Designing a minibinder for bacterial dihydrofolate reductase

Target: MVSVSIIVAASENNVIGRGNELVWHIPEDFRYFKEKTSGKPCIMGRKTFQSILDQLGKPLPKRTNIVVTRSDYAHDGAISCHSLDAAINQAKSEQPDEIMICGGQQIYKQALVDGLVDKIYLTRVLETYEGDAFFPELDESLWNKTEERKSQTTSPPCLFQVFEKT

Starting binder: MRKVLRAFLYSVLMPGDYSPEERAALAREVRSAPGARSEIVAELRRMGLAGLSDEEIERLADALASGPYARLFRSYEEALRFIREERR

Predicted starting complex, target first:
Amino acid sequence: MVSVSIIVAASENNVIGRGNELVWHIPEDFRYFKEKTSGKPCIMGRKTFQSILDQLGKPLPKRTNIVVTRSDYAHDGAISCHSLDAAINQAKSEQPDEIMICGGQQIYKQALVDGLVDKIYLTRVLETYEGDAFFPELDESLWNKTEERKSQTTSPPCLFQVFEKT
Amino acid sequence: MRKVLRAFLYSVLMPGDYSPEERAALAREVRSAPGARSEIVAELRRMGLAGLSDEEIERLADALASGPYARLFRSYEEALRFIREERR
């Protein structure tokens, strides 16, 4: 069966964004993100997709970009779906081993509330930041931390954590 | 300019995400603009790249504005090694 995973970087105070921009730029985390998502379908909200376009100048390369939006939004480098369920079904058509949910806040919330997620790759950025988008607090009764590794970078330091459903 | 500059800098951080043609085009556009070096410094500082000192930011900007683009972009780690070996 296909697993559905969240991948996210969140500060100590659970910030994941401010405006439509990344709050930090940590090259080790960029490489981790690429490592975990390469060759896999990536589901995201429209604001997250626009942030990627603004930062990279293009959609995520070598990955199917699936954008969840209620609007008639279209981009040549992405597939638009009108719901998270539709996006997951679209991702399954590629017969992947793993589907990656890449944000933002509303998509993460919906995926967790709807019980759709099997695994969470959480990069915990070990500083506090001001922001207006947040990753929800995880319910420890539902999620077991199965892996944790310190980053080599120290400004800011990070923990690369993996959580799996109990 | 800001978006092209951001993409150029990301192509330095993650060069394998870009074709050689894309990297060359980004470099040409950034380098041809007036004040390219100062804009690179400003954007690197605004980004707040983890693990770079202010001095390293200046050296990376020098290399990106006028240096040997192909040598610096094999990987980000190689670029860092290059600017750190020139610190002396």

All structures and binding outcomes here are predictions, with no measurements behind them.

1. Problem: Binder loop residue Gly51 only grazes the target's Ser155. Characterise the effect of Gly51Asp on binding. Solution: Favourable: predicted binding improves greatly. Asp51 rests against target Thr153 and Thr154 and hydrogen-bonds to Thr154 and the Ser155 backbone, probably anchoring the two loops together. Binder Arg6 also trades target Gln55 for a salt bridge with Glu21. This design becomes the baseline.

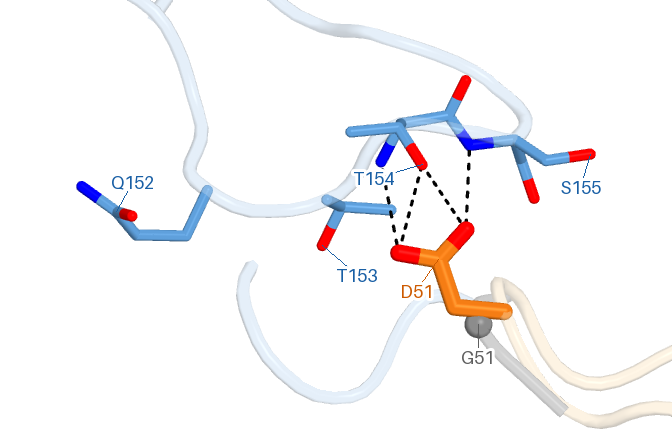
Gly51Asp beside target residues Gln152 to Ser155, with the old side chain gray, the new one orange and the target blue. These views use one predicted model apiece and draw its polar contacts as dashes; only those that persist from model to model count as bonds in the text.

2. Problem: Met47, in binder helix 3, lies against target His25 and hydrogen-bonds to it through its backbone. Should we worry that Met47Glu might wreck binding? Solution: Yes, binding is predicted to worsen sharply, and no reliable pose emerges. A charged carboxylate is probably a poor substitute for methionine's nonpolar surface. The baseline stands.

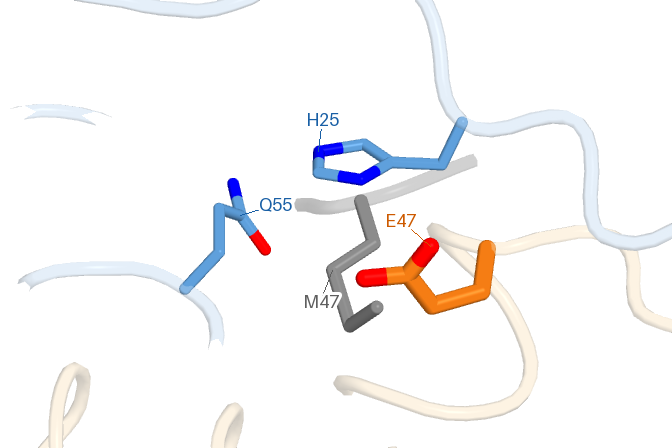
Met47Glu near target His25 and Gln55.

3. Problem: Binder loop residue Ala50 touches target Ile26 and shares a backbone hydrogen bond with His25, while Asp51 holds the target's Thr154 loop. Does Ala50Thr+Asp51Leu bring stronger binding? Solution: No, predicted binding weakens greatly, and the binder's placement becomes uncertain. Leucine's side chain cannot hydrogen-bond and threonine may crowd the loop, but their effects cannot be separated. Neither is kept.

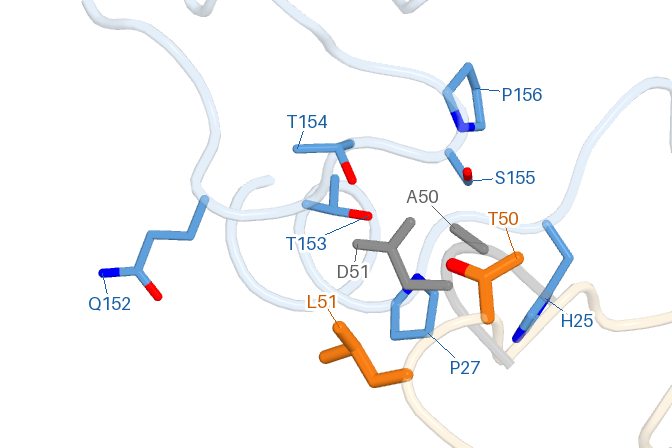
Ala50Thr+Asp51Leu near target His25, Pro27 and Gln152 to Pro156.

4. Problem: Binder Ala50 still sits against target His25 and Ile26. How is binding affected by Ala50Ser alone? Solution: Negatively, in the prediction. Ser50 hydrogen-bonds to target Thr153 but gives up both of alanine's contacts, and binder Asp51 loses part of its hold on target Thr154 and Ser155. The hydroxyl seems to pull the loop out of position. Alanine stays.

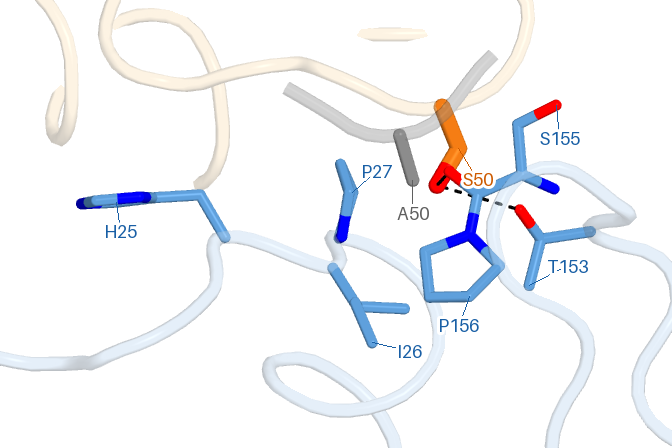
Ala50Ser near target His25, Ile26 and Thr153.

5. Problem: Binder loop residue Tyr18 hydrogen-bonds to the target's Leu56 backbone and leans on Lys58; Tyr76, in binder helix 5, rests on target Pro27. What is the effect of Tyr18Phe+Tyr76Ser? Solution: Negative. Predicted binding falls steeply, with no dependable pose. Losing the hydroxyl at 18, the ring at 76, or both could be responsible. The baseline is unchanged.

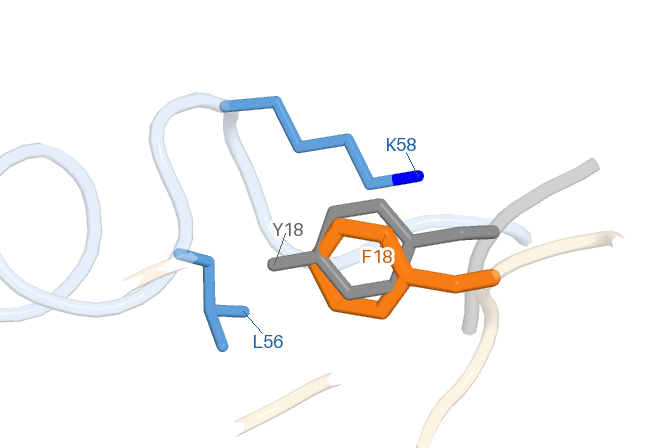
Tyr18Phe beside target Leu56 and Lys58.

6. Problem: Lys3, in binder helix 1, forms a salt bridge with target Asp54. Binder loop residue Asp17 forms others with target Lys34 and Arg63, and contacts Lys58 and Pro61. How would Lys3Tyr+Asp17Tyr change engagement with the target? Solution: It greatly weakens predicted engagement. Tyr3 reaches target Gly57, and Tyr17 adds target Leu56, Leu60 and a hydrogen bond to Arg63, but the salt bridges vanish. Broader contact apparently cannot replace paired charges. Both swaps are dropped.

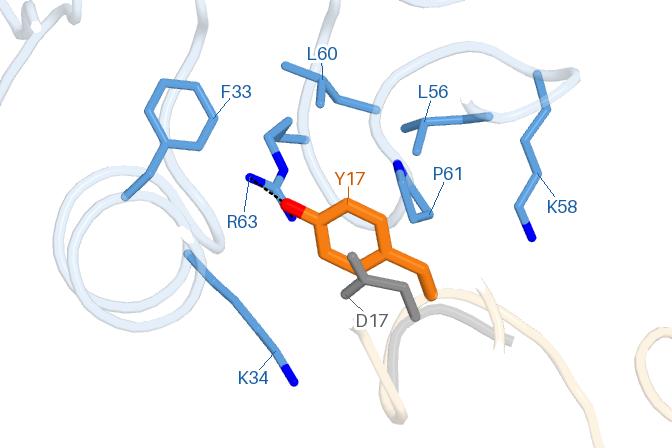
Asp17Tyr among target Lys34, Leu56, Lys58, Pro61 and Arg63.

7. Problem: Binder Tyr18 links target Leu56 and Lys58. Characterise the effect of Tyr18Ala. Solution: Unfavourable: predicted binding suffers badly, and the complex cannot be modelled reliably. A methyl group presumably reaches neither partner, so tyrosine stays.

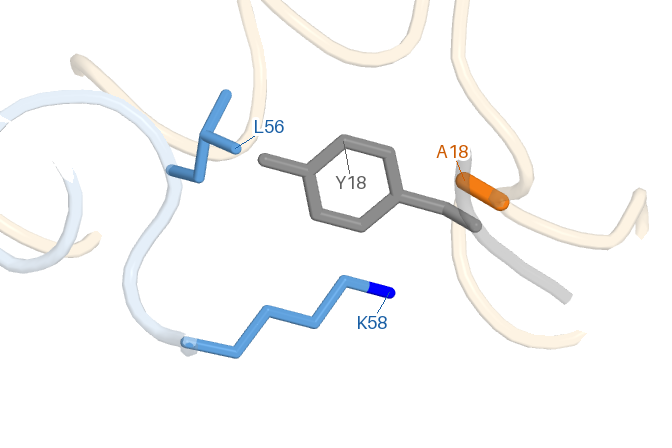
Tyr18Ala beside target Leu56 and Lys58.

8. Problem: Should we worry about Tyr18Pro, at the same binder contact with target Leu56 and Lys58? Solution: Yes, binding is expected to be far poorer, again without a trustworthy pose. Proline lacks tyrosine's reach and hydroxyl, and may also distort the loop. The baseline holds.

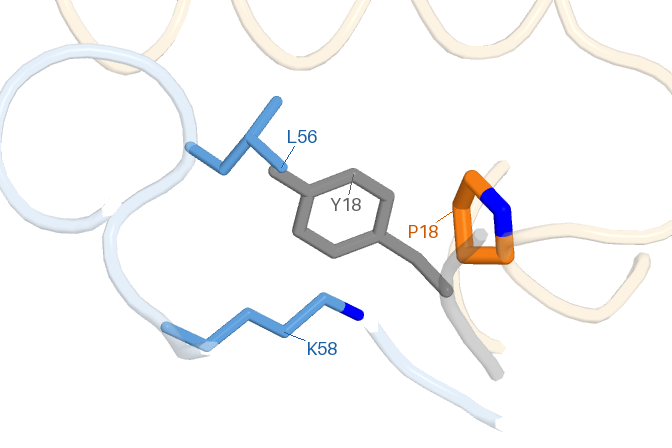
Tyr18Pro beside target Leu56 and Lys58.

9. Problem: Tyr10, in binder helix 1, nestles against target Phe30, Gln55 and Leu56. Does Tyr10Val strengthen binding? Solution: No, predicted binding weakens drastically, and no clear pose is found. Valine is hydrophobic but probably too short to span this patch. The swap is discarded.

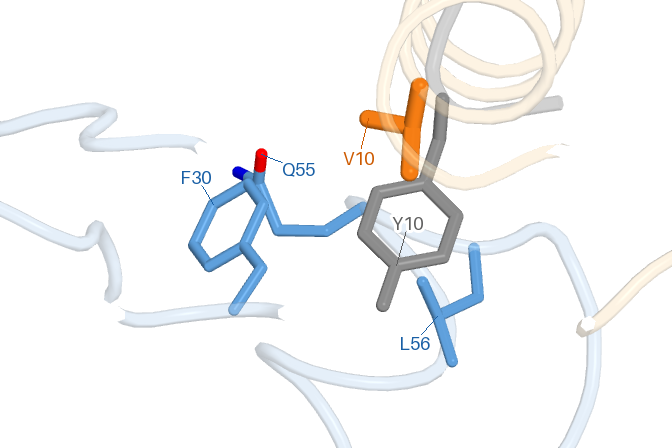
Tyr10Val facing target Phe30, Gln55 and Leu56.

10. Problem: Leu13, in binder helix 1, touches target Phe30, and binder Tyr76 covers target Pro27. How is binding affected by Leu13Val+Tyr76Gly? Solution: Very negatively, by prediction, with the pose left in doubt. Both swaps remove nonpolar surface, and glycine may loosen helix 5, though neither can be singled out. The baseline remains.

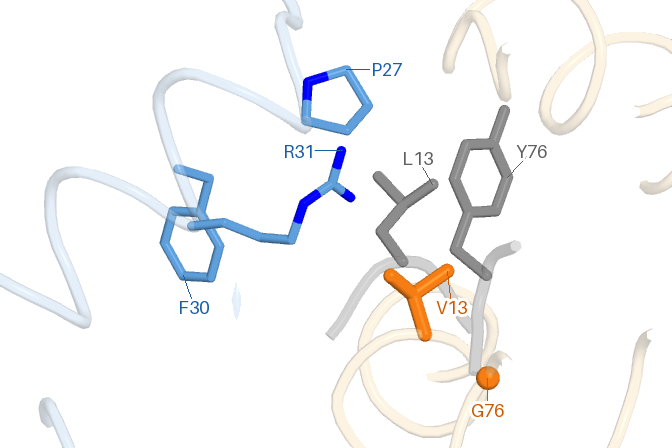
Leu13Val+Tyr76Gly near target Pro27, Phe30 and Arg31.

11. Problem: Binder loop residue Met14 lies across Phe30, Arg31 and Lys34 on a target helix. What is the effect of Met14Ala? Solution: Negative. The predicted loss is large, and the binder finds no convincing placement. Alanine likely leaves a gap where methionine meets the aromatic ring and the long basic side chains. Methionine is retained.

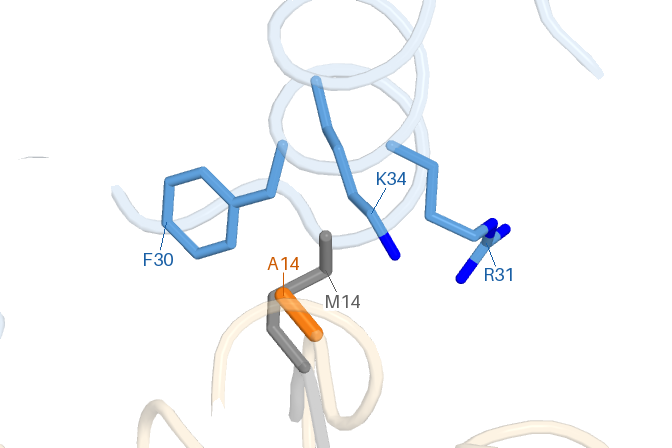
Met14Ala facing target Phe30, Arg31 and Lys34.

12. Problem: Arg6, in binder helix 1, pairs with target Glu21, and binder Met47 contacts target His25. How would Arg6His+Met47Leu change engagement? Solution: It weakens modelled engagement severely. His6 hydrogen-bonds to target Gln55 and Leu47 still touches His25, but binder residues 47 and 50 lose their backbone hydrogen bonds to His25, and binder Leu49 loses contact with it. Salt bridges from binder residues 6 and 46 to Glu21 also disappear. These losses plausibly explain the result, without showing which swap is responsible. Neither is carried forward.

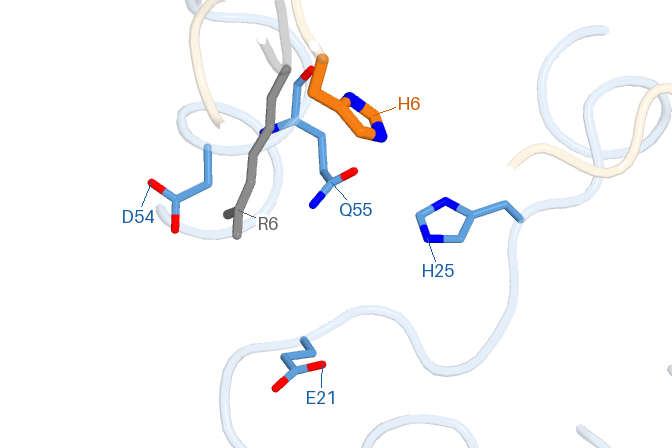
Arg6His near target Glu21, His25, Asp54 and Gln55.

13. Problem: Binder Leu13 touches target Phe30, and Glu77, in binder helix 5, forms a salt bridge with target Arg31 in the starting design. Characterise the effect of Leu13Ile+Glu77Asp. Solution: Favourable: predicted binding improves. Ile13 reaches target Pro27 as well as Phe30, the shorter Asp77 makes no lasting contact, and binder Arg6 returns from target Glu21 to Gln55. Better nonpolar packing may outweigh the missing salt bridge, although neither swap is tested alone. Both enter the baseline.

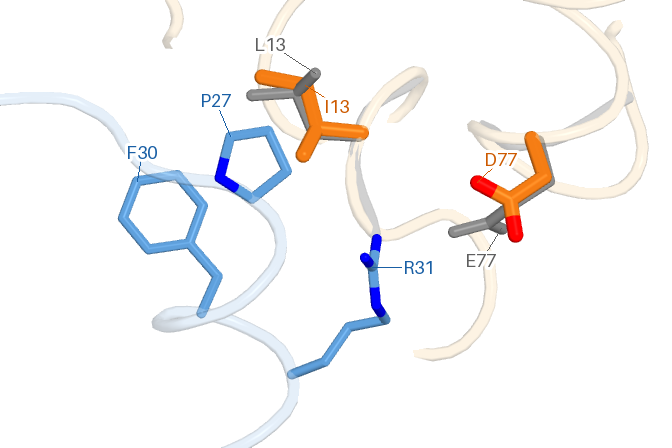
Leu13Ile+Glu77Asp near target Pro27, Phe30 and Arg31.

14. Problem: Binder Tyr18 still meets target Leu56 and Lys58, and binder Tyr76 meets target Pro27. Should we worry about Tyr18Val+Tyr76Arg? Solution: Yes, binding is predicted to deteriorate greatly, with no credible pose. Valine lacks the ring and hydroxyl, while arginine brings charge to a nonpolar contact; either could matter. Both tyrosines stay.

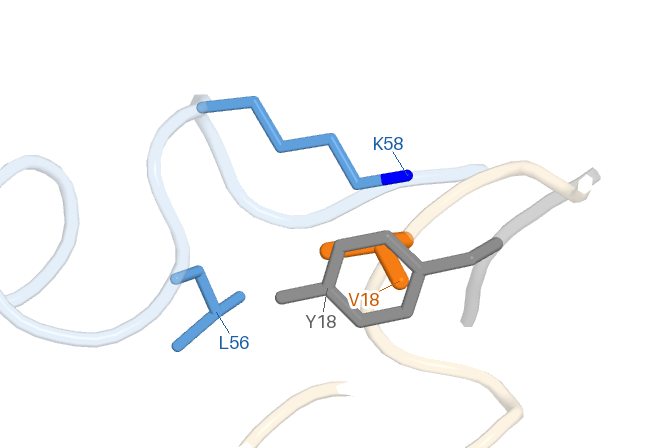
Tyr18Val, overlaid on the baseline's pose, beside target Leu56 and Lys58.

15. Problem: Binder Tyr10 contacts target Phe30, Gln55 and Leu56 in the updated baseline too. Does Tyr10Val bring stronger binding here? Solution: No, predicted binding weakens, though less steeply than before. Val10 keeps only target Leu56, again suggesting it is too small, and a new hydrogen bond from binder Asp51 to target Thr153 does not compensate. The baseline stands.

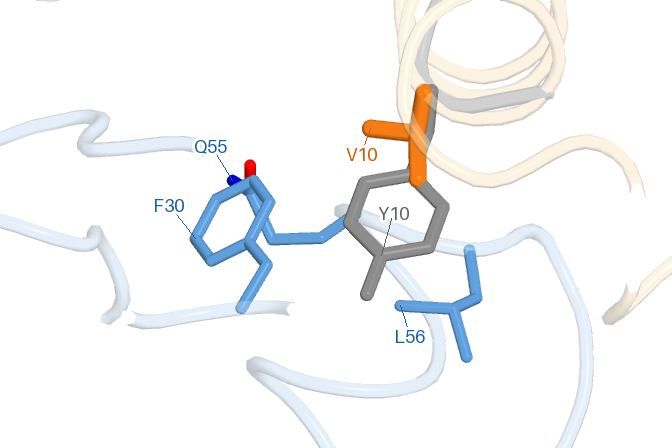
Tyr10Val facing target Phe30, Gln55 and Leu56.

The best design carries Gly51Asp+Leu13Ile+Glu77Asp. Its interface is modelled with confidence, and it is predicted to bind far better than the starting binder.

Final binder: MRKVLRAFLYSVIMPGDYSPEERAALAREVRSAPGARSEIVAELRRMGLADLSDEEIERLADALASGPYARLFRSYDEALRFIREERR

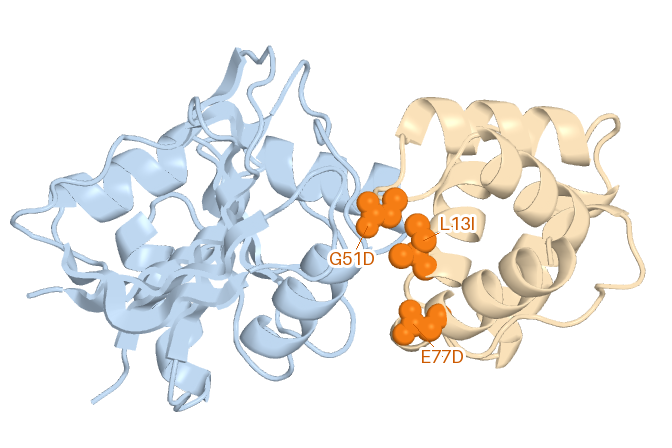
The final complex, with the target pale blue, the binder pale orange and the changed side chains as orange spheres.

Against this target, the predictions favor substantial hydrophobic side chains around its Pro27 and Phe30: binder Tyr10, Met14 and probably Ile13 and Tyr76. They favor binder Tyr18 reaching the target's Leu56 backbone, Met47 and a small, nonpolar Ala50 at target His25, and Asp51 hydrogen-bonding to the target's Thr154 loop.

Binder Lys3 and Asp17 appear worth keeping opposite target Asp54 and Lys34, although they are only tested together, while the salt bridge from position 77 seems dispensable. The predictions argue against shrinking binder residues 10, 14 or 18, placing an acid at 47, or adding a hydroxyl at 50.